Client: The site on this target, a BON domain-containing protein from Polaromonas, features a tyrosine on a strand beside a helix rich in acidic residues. I have a nanobody designed against it, numbered sequentially along the chain.

Target: MPHGSAKQLEEEIAAATDHVLEWIVGIPRRQVQYSINNGWVTLTGRVGLHYKRLHAQEVVAKISGVKGVTNLIDVQPDKAVLS

Starting nanobody: QVQLQESGGGLVMTGGSLRLSCAVSGRTSSIKIIAWFRQAPGKEREFVSGMRWSGGRTYSADSVKDRFTISRDKTKNTVYLQMNSLKPEDTAVYYCAASNWYFIGGELEEDDFTYWGQGTQVTVSS

Modelled complex:
């Protein structure tokens, strides 16, 4: 492992995930969450536009160490804001 | 699946210090973030301080960031909140909370957490 233990790899994936998703999903009012298990990233929460859901999966899938992505993000139209 | 138990609360004078402990048991390998919240009489529960379970990143409310420090013993499933320079406005029930999810952005909110302890009372007197 280029960065040591499994815990260190998860932390590196999490930091990269924060970085890429904050830029796309928007802050602070987007309620997207994620979990990482053995390099597999699960995305959940809500975004306002379908392309943001797809883009989030695309950029996370490219992160070094990510083995796959499960995308459970729900798309809520503009008028149906955060629940 | 995850059980949290706070301890270490009590009565302390203004300017004093107190260390809270949160014992974590159950499926601790699934925890991603652990945090402290507090609720003063007549107020909503508010975020105090949090950290990633694996270490590295910590989170603090502006009102406490220079006085309170969250930490974890790497060999134990115990999380601490070191509270220094205590003020009467810090009087509250303090809760430990845990989440299986990472959150985008630095803001942690009550609804982001699934597991909660029963709370421990901290009273700061003048």
């Amino acid at each position: 492992m280029p960065h040591g233990s499994a815990k260190q790899l998860e932390e590196e994936i999490a930091a990269a995930t924060d970085h890429v998703l904050e830029w796309i999903v928007g802050i602070p009012r987007r309620q997207v969450q994620y979990s990482i298990n053995n390099g597999w990233v699960t995305l959940t929460g809500r975004v306002g536009l379908h392309y943001k859901r797809l883009h989030a999966q695309e950029v996370v899938a490219k992160i070094s160490g990510v083995k796959g992505v499960t995308n459970l993000i729900d798309v809520q139209p503009d008028k149906a804001v955060l629940s | 699946q995850v059980q949290l138990q706070e301890s270490g609360g009590g009565l302390v004078m203004t300017g004093g210090s107190l260390r809270l402990s949160c014992a974590v048991s159950g499926r601790t390998s699934s925890i991603k973030i652990i945090a402290w919240f507090r609720q003063a009489p007549g107020k909503e529960r508010e975020f105090v301080s949090g950290m990633r379970w694996s270490g590295g990143r910590t989170y603090s409310a502006d009102s406490v960031k220079d006085r309170f420090t969250i930490s974890r013993d790497k060999t134990k499933n115990t999380v601490y909140l070191q509270m220094n320079s205590l003020k009467p406005e810090d009087t509250a029930v303090y809760y430990c909370a845990a989440s299986n999810w990472y959150f985008i952005g630095g803001e942690l909110e009550e609804d982001d957490f699934t597991y909660w302890g029963q709370g421990t009372q901290v009273t700061v007197s003048s």

Consultant: All structures and outcomes here are computed, so each verdict reflects a predicted interface and no laboratory measurement. The tyrosine is the target's Y34. The nanobody's CDR3 runs along that strand, with W101 lying across it and Y102 pairing backbone to backbone with Y34. CDR1 and CDR2 bring positive charges to the target's helical E10 and D18.

Client: What happens with G55I and I104G? G55 in CDR2 only grazes the target's E11. I104 in CDR3 rests against target L21, E22, V32 and Y34, and pairs with the V32 backbone.

Consultant: A large predicted loss, with no reliable docking arrangement. Glycine at 104 removes a hydrophobic anchor and loosens the loop, while isoleucine may crowd the turn at 55. Either could be responsible.

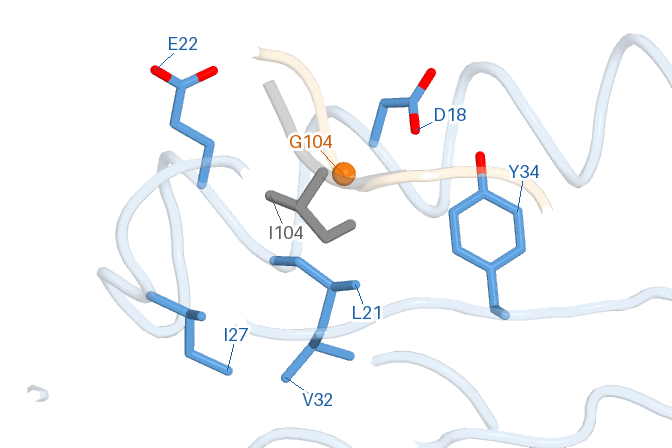
I104G near target L21, E22, V32 and Y34, with the old side chain gray, the new one orange and target residues blue. Dashes in these pictures mark polar contacts in a single prediction; some don't hold up in repeat predictions, and the text doesn't count them.

Client: And F103L with I104F? Both are in CDR3, where F103 leans on the target's Q33, next to I104.

Consultant: Predicted affinity is essentially unchanged, so the starting design stays. L103 still meets Q33. F104 covers target D18, L21, E22, I27 and V32, and its backbone pairing moves to R30. This patch seems to accept different hydrophobic shapes.

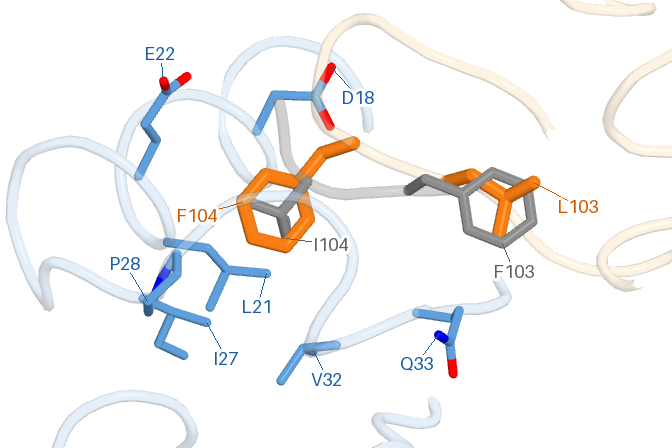
I104F and F103L among target L21, E22, I27, V32 and Q33.

Client: What about G56Y and G105V? G56 in CDR2 brushes target E11, and the backbone of G105 in CDR3 hydrogen-bonds to target E22.

Consultant: That candidate underperforms in silico, and its position on the target is uncertain. Glycine allows backbone angles that other residues resist, so either replacement may distort its loop.

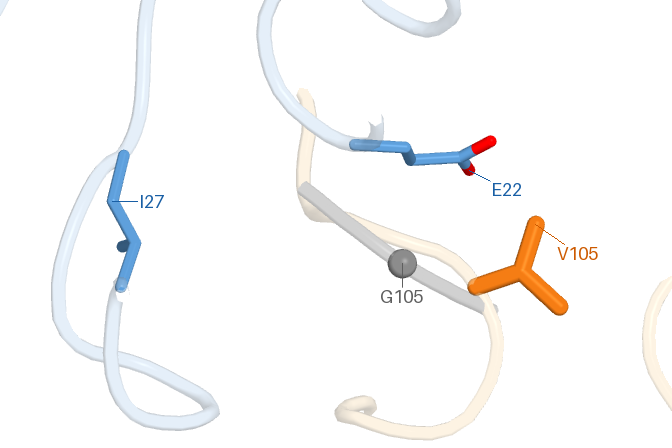
G105V beside target E22 and I27.

Client: Suppose we take K32S and R52D. K32 in CDR1 forms a salt bridge with target E10 and hydrogen-bonds to the I36 backbone. R52 in CDR2 bridges to target D18 and hydrogen-bonds to Y34.

Consultant: The prediction is about level, and neither mutation is kept. S32 only skims target S35, and D52 has no lasting contact. Backbone bonds from nanobody N100 to target S35 and from I104 to target V32 also go. The contacts don't explain this tolerance, but those salt bridges are not always required in the model.

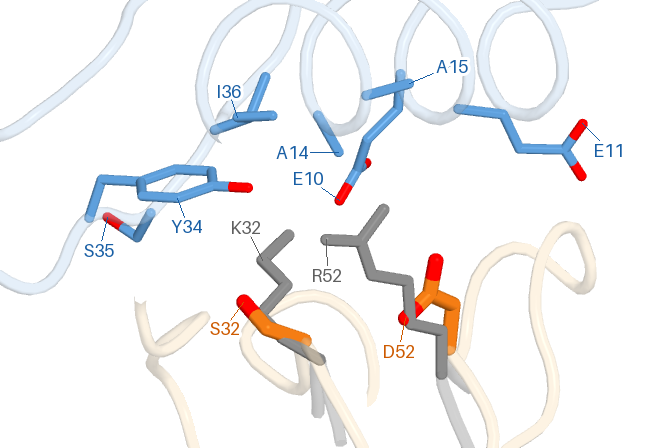
K32S and R52D facing target E10, Y34, S35 and I36.

Client: How about K32L and R57Y? K32 pairs with target E10, and R57 in CDR2 has a salt bridge to target D18.

Consultant: This is a far poorer predicted binder, without a dependable pose. Greasier side chains may suit the acidic surface badly. Lost charge alone is an unlikely explanation, since the previous candidate also gives up positive charges.

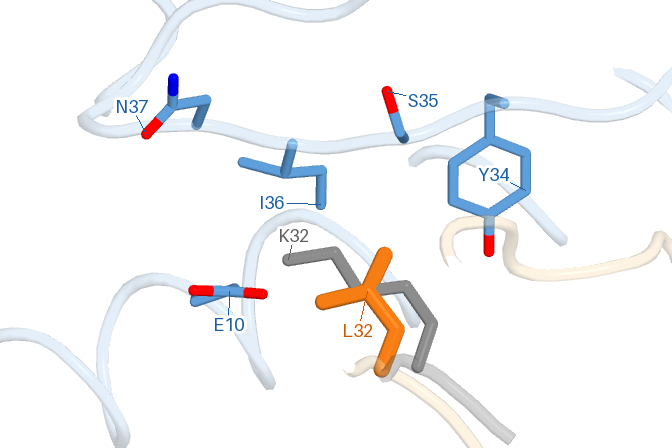
K32L near target E10, S35 and I36.

Client: Next are S54V and R57K, both in CDR2. S54 hardly reaches target E11, while R57 has that bridge to D18.

Consultant: A predicted gain, making this the best design so far. V54 nestles against target K7, E10 and E11, while K57 holds no steady contact. Nanobody E109 now meets target R30, and I104 loses its backbone pairing. Valine plausibly helps by covering the carbon-rich stems of those charged helix residues, though the mutations aren't tested separately.

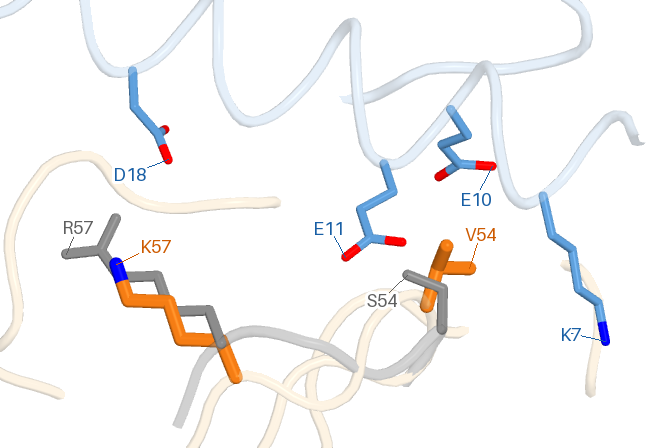
S54V and R57K along target K7, E10, E11 and D18.

Client: From there, what do V54R and E107D do? V54 sits on target K7, E10 and E11, and E107 in CDR3 lightly touches the target's loop at R29 and R30.

Consultant: Predicted affinity is lower, so both are dropped. R54 lies against K7 and E10 and forms a salt bridge with E10, but leaves E11. D107 just grazes R30. The new charge pair may not make up for the packing given up.

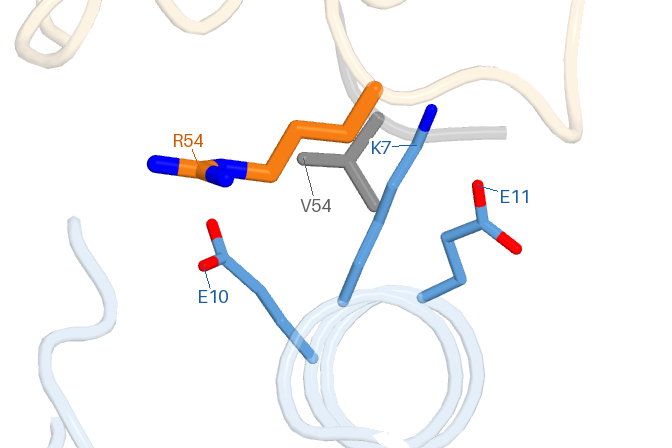
V54R against target K7, E10 and E11.

Client: And V54R with K32R? V54 covers that same helix patch, and K32 bonds to target E10 and the I36 backbone.

Consultant: The pair is predicted to destabilize the complex greatly. Both arginines form salt bridges with E10, and R54 rests on E11, but the bond to I36 disappears, as does N100's to target S35. The arginines might compete for E10, although the contacts don't establish that.

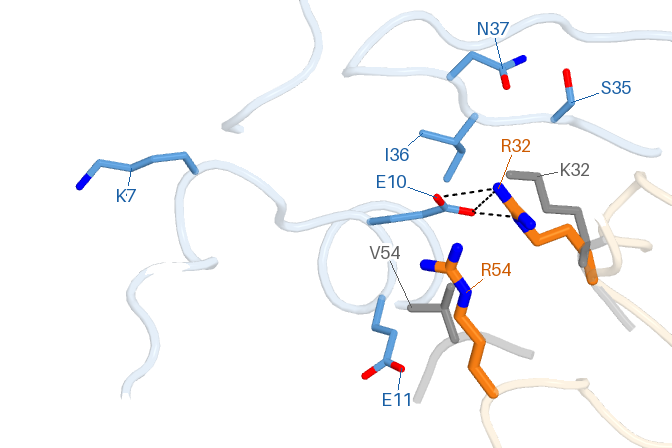
V54R and K32R around target K7, E10, E11 and I36.

Client: What if K32R comes with W53L? K32 again starts with its bonds to target E10 and I36, and W53 in CDR2 has no regular contact with the target.

Consultant: This candidate outperforms in silico and becomes the best design so far, carrying R32, L53, V54 and K57. R32 both bridges to E10 and packs against it, although the bonds to target I36 and S35 are lost. L53 stays off the target. Arginine's broad tip may suit E10, or leucine may help CDR2 settle.

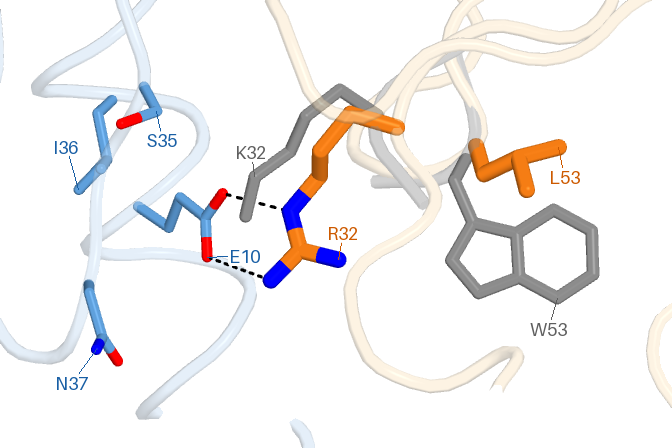
K32R beside target E10, S35 and I36.

Client: How do V54R and E107D fare on this background? V54 still touches target K7, E10 and E11, and E107 now has a backbone hydrogen bond with target R30.

Consultant: They give a predicted loss. Yet R54 keeps the packing and adds a bridge to E10, while D107 keeps the backbone bond, packs against R30 and bridges to target R29. These contacts don't account for the result. Exposed salt bridges can be worth little, because their charges must shed water to pair.

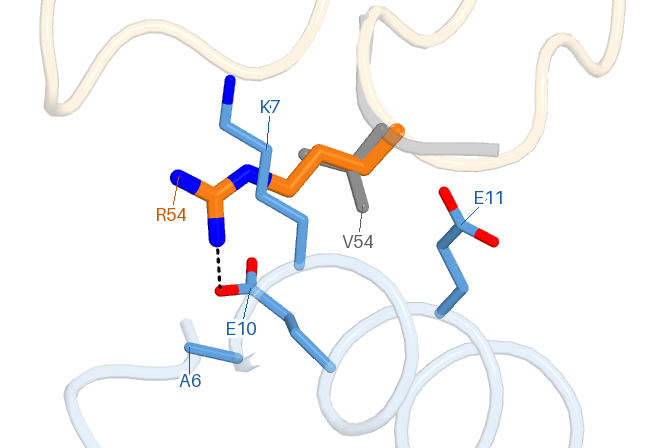
V54R next to target A6, K7, E10 and E11.

Client: Consider V54R with T114D. V54 lies on the target helix, and T114, late in CDR3, makes no persistent contact.

Consultant: Predicted affinity is much lower. R54 meets target K7 and bridges to E10 but loses E11, and D114 remains out of contact. An added acid near nanobody E109, E110, D111 and D112 might disturb the loop, but that is conjecture.

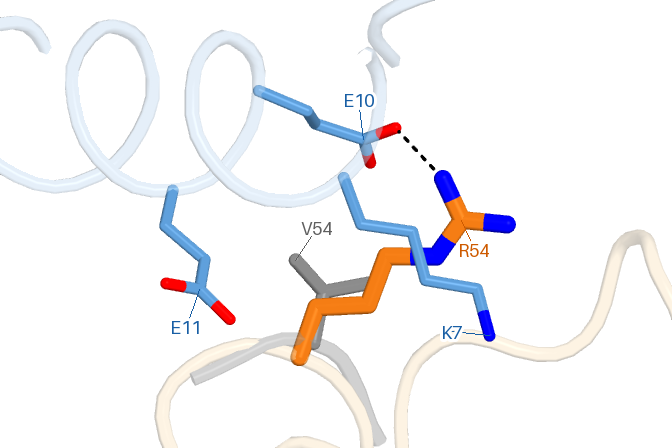
V54R by target K7, E10 and E11.

Client: And V54R with D111S? V54 has the same helix contacts, and D111 in CDR3 has no consistent partner on the target.

Consultant: That makes a poorer predicted binder. R54 again touches target K7 and bridges to E10, and the nanobody's G55 backbone gains a hydrogen bond to E11. S111 stays clear of the target. The cost could lie in R54's lost packing on E11 or in a changed CDR3 shape.

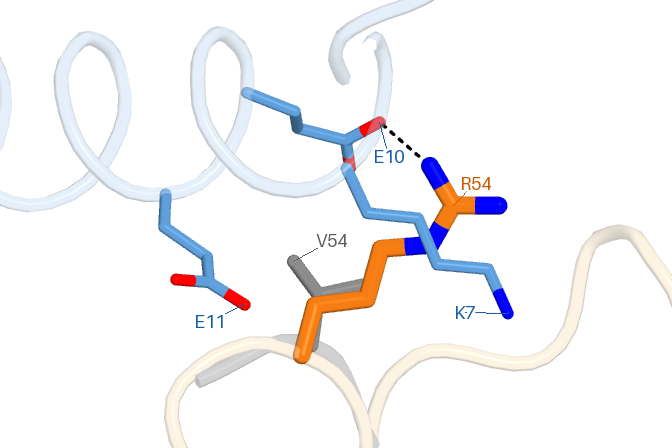
V54R alongside target K7, E10 and E11.

Client: What of R32Y and R52H? R32 packs and pairs with target E10, and R52 holds target D18 and Y34.

Consultant: A large predicted loss, and the model can't place the nanobody confidently. Rigid, largely uncharged rings may fit poorly where flexible arginines reach toward acids. Serine and aspartate are tolerated here in the starting design, so shape may matter as well as charge.

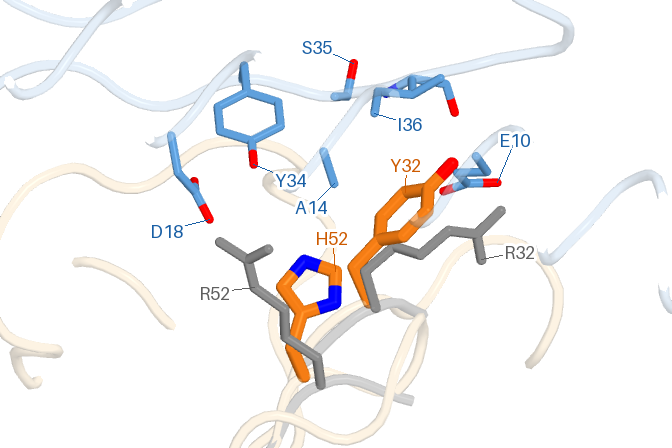
R32Y and R52H laid onto the earlier design's pose, near target E10, D18, Y34 and I36.

Client: Then R52S with F103W? R52 has those bonds to target D18 and Y34, and F103 rests on target Q33.

Consultant: The candidate underperforms badly in silico, with no trustworthy pose. Serine is probably too short to reach D18, and tryptophan may be too bulky beside Q33, where leucine fits. Their effects can't be separated.

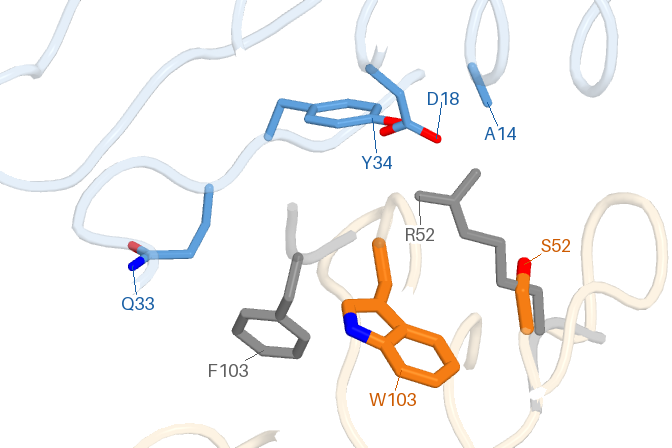
R52S and F103W laid onto the earlier design's pose, near target D18, Q33 and Y34.

Client: What about G55V and Y102R? G55 is only just in reach of target E11. Y102 in CDR3 hydrogen-bonds to target E10, packs against A14, Y34 and I36, and pairs with the Y34 backbone.

Consultant: They are predicted to destabilize the complex severely, leaving no well-defined arrangement. Tyrosine fills a largely nonpolar niche between helix and strand while offering its hydroxyl to E10. Arginine could attract E10 but would probably fill that niche poorly.

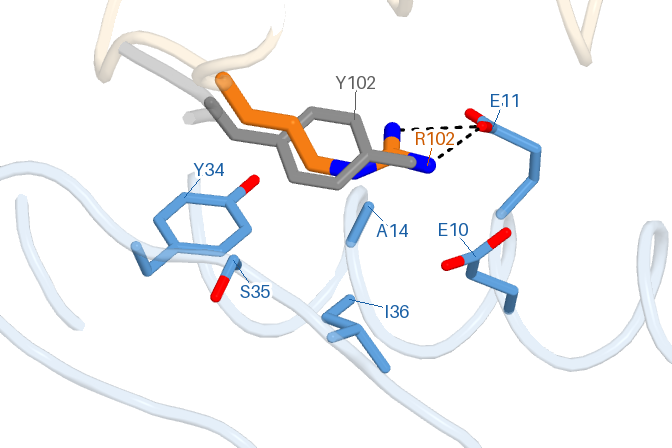
Y102R among target E10, A14, Y34 and I36.

Client: And G55V with Y102I? G55 skirts target E11, and Y102 occupies that niche.

Consultant: Predicted affinity is again far lower, with the pose unresolved. Isoleucine is hydrophobic but lacks the ring and hydroxyl, which may matter. However, both candidates share G55V, and G55I also appears in a large loss, so a branched residue at 55 could be the problem.

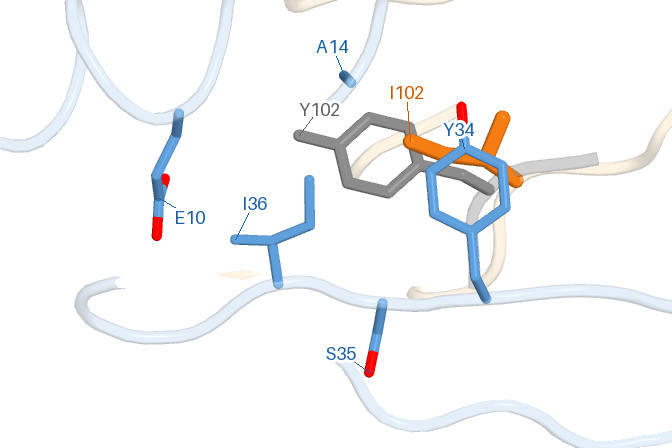
Y102I among target E10, A14, Y34 and I36.

Client: How does I33T with V54R do? The nanobody's I33, in CDR1, has no stable target contact, and V54 lies on target K7, E10 and E11.

Consultant: It is a better predicted binder and becomes the best design so far. R54 retains the packing and adds a salt bridge to E10. T33 stays out of contact, and nanobody E109 loses a bridge to target R30. R54 makes the same contacts in a losing candidate with E107D, so they don't explain the gain. Threonine may adjust the neighboring loops to accommodate arginine, but neither mutation is tested alone.

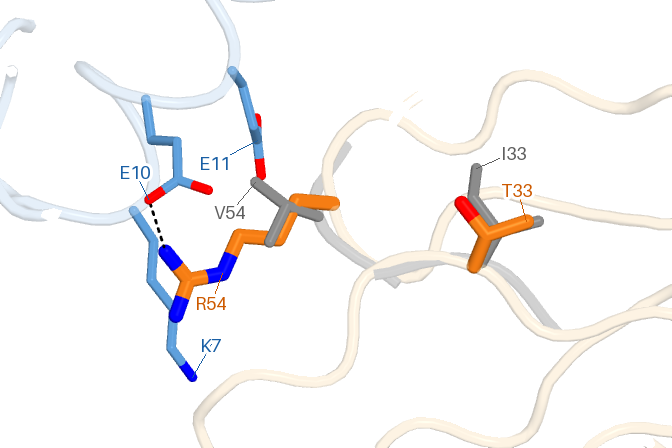
V54R and I33T, with target K7, E10 and E11.

Client: What do R52I and G106Y bring? R52 still bonds to target D18 and Y34, and G106 in CDR3 barely meets target R29.

Consultant: A large predicted loss, with no convincing placement, so neither is kept. Isoleucine cannot make R52's polar bonds, and tyrosine may strain the glycine-rich turn in CDR3.

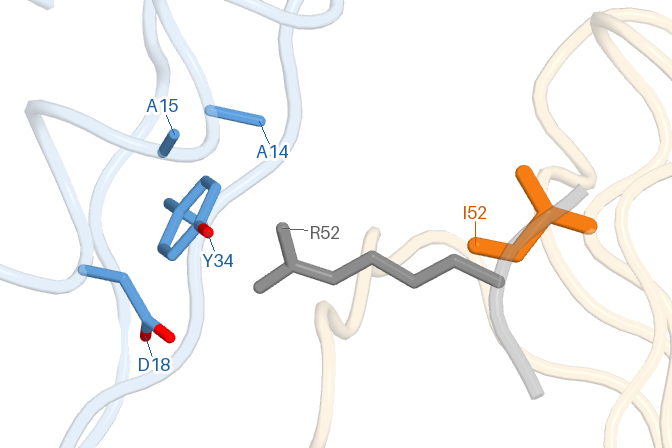
R52I near target A14, A15, D18 and Y34.

Client: Which design comes out best overall?

Consultant: The one carrying K32R, I33T, W53L, S54R and R57K. It is a far better predicted binder than the start, with a confidently modelled interface in which K57 also bridges to target D18.

Final nanobody: QVQLQESGGGLVMTGGSLRLSCAVSGRTSSIRTIAWFRQAPGKEREFVSGMRLRGGKTYSADSVKDRFTISRDKTKNTVYLQMNSLKPEDTAVYYCAASNWYFIGGELEEDDFTYWGQGTQVTVSS

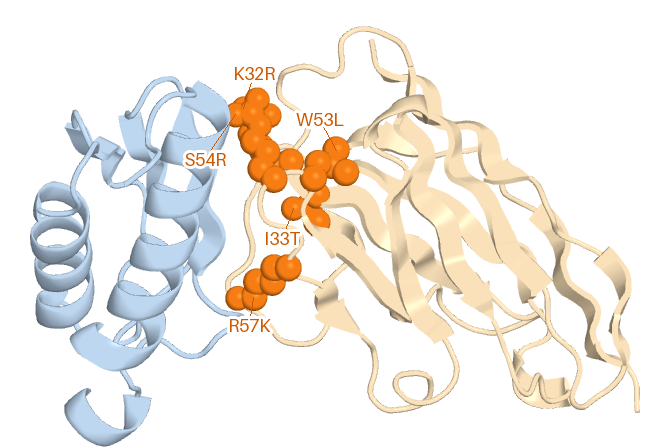
The whole final complex, with the target pale blue, the nanobody pale orange and side chains that differ from the start as orange spheres.

Client: So what does this target want from a binder?

Consultant: The predictions favor a hydrophobic CDR3 along the target's strand. Nanobody W101 covers target Q33, Y34, S35 and T44, and Y102 supplies a ring beside A14, Y34 and I36, with a hydroxyl for E10. Position 103 on target Q33 accepts phenylalanine or leucine, and 104 on L21 and E22 accepts isoleucine or phenylalanine.

On the target's helix, they favor long, positive side chains: nanobody R32 for E10, and R52 and K57 for D18, though those bridges are not always essential. Position 54 does well covering target K7, E10 and E11, with valine or, alongside T33, arginine.

Since every candidate pairs its mutations, the cautions are tentative. The predictions argue against bulk at nanobody glycines 55, 56, 105 and 106, replacing Y102, stripping the side chain from 104, and putting rings or greasy residues at 32, 52 and 57. They also give no reason to expect that an extra salt bridge will, by itself, improve binding.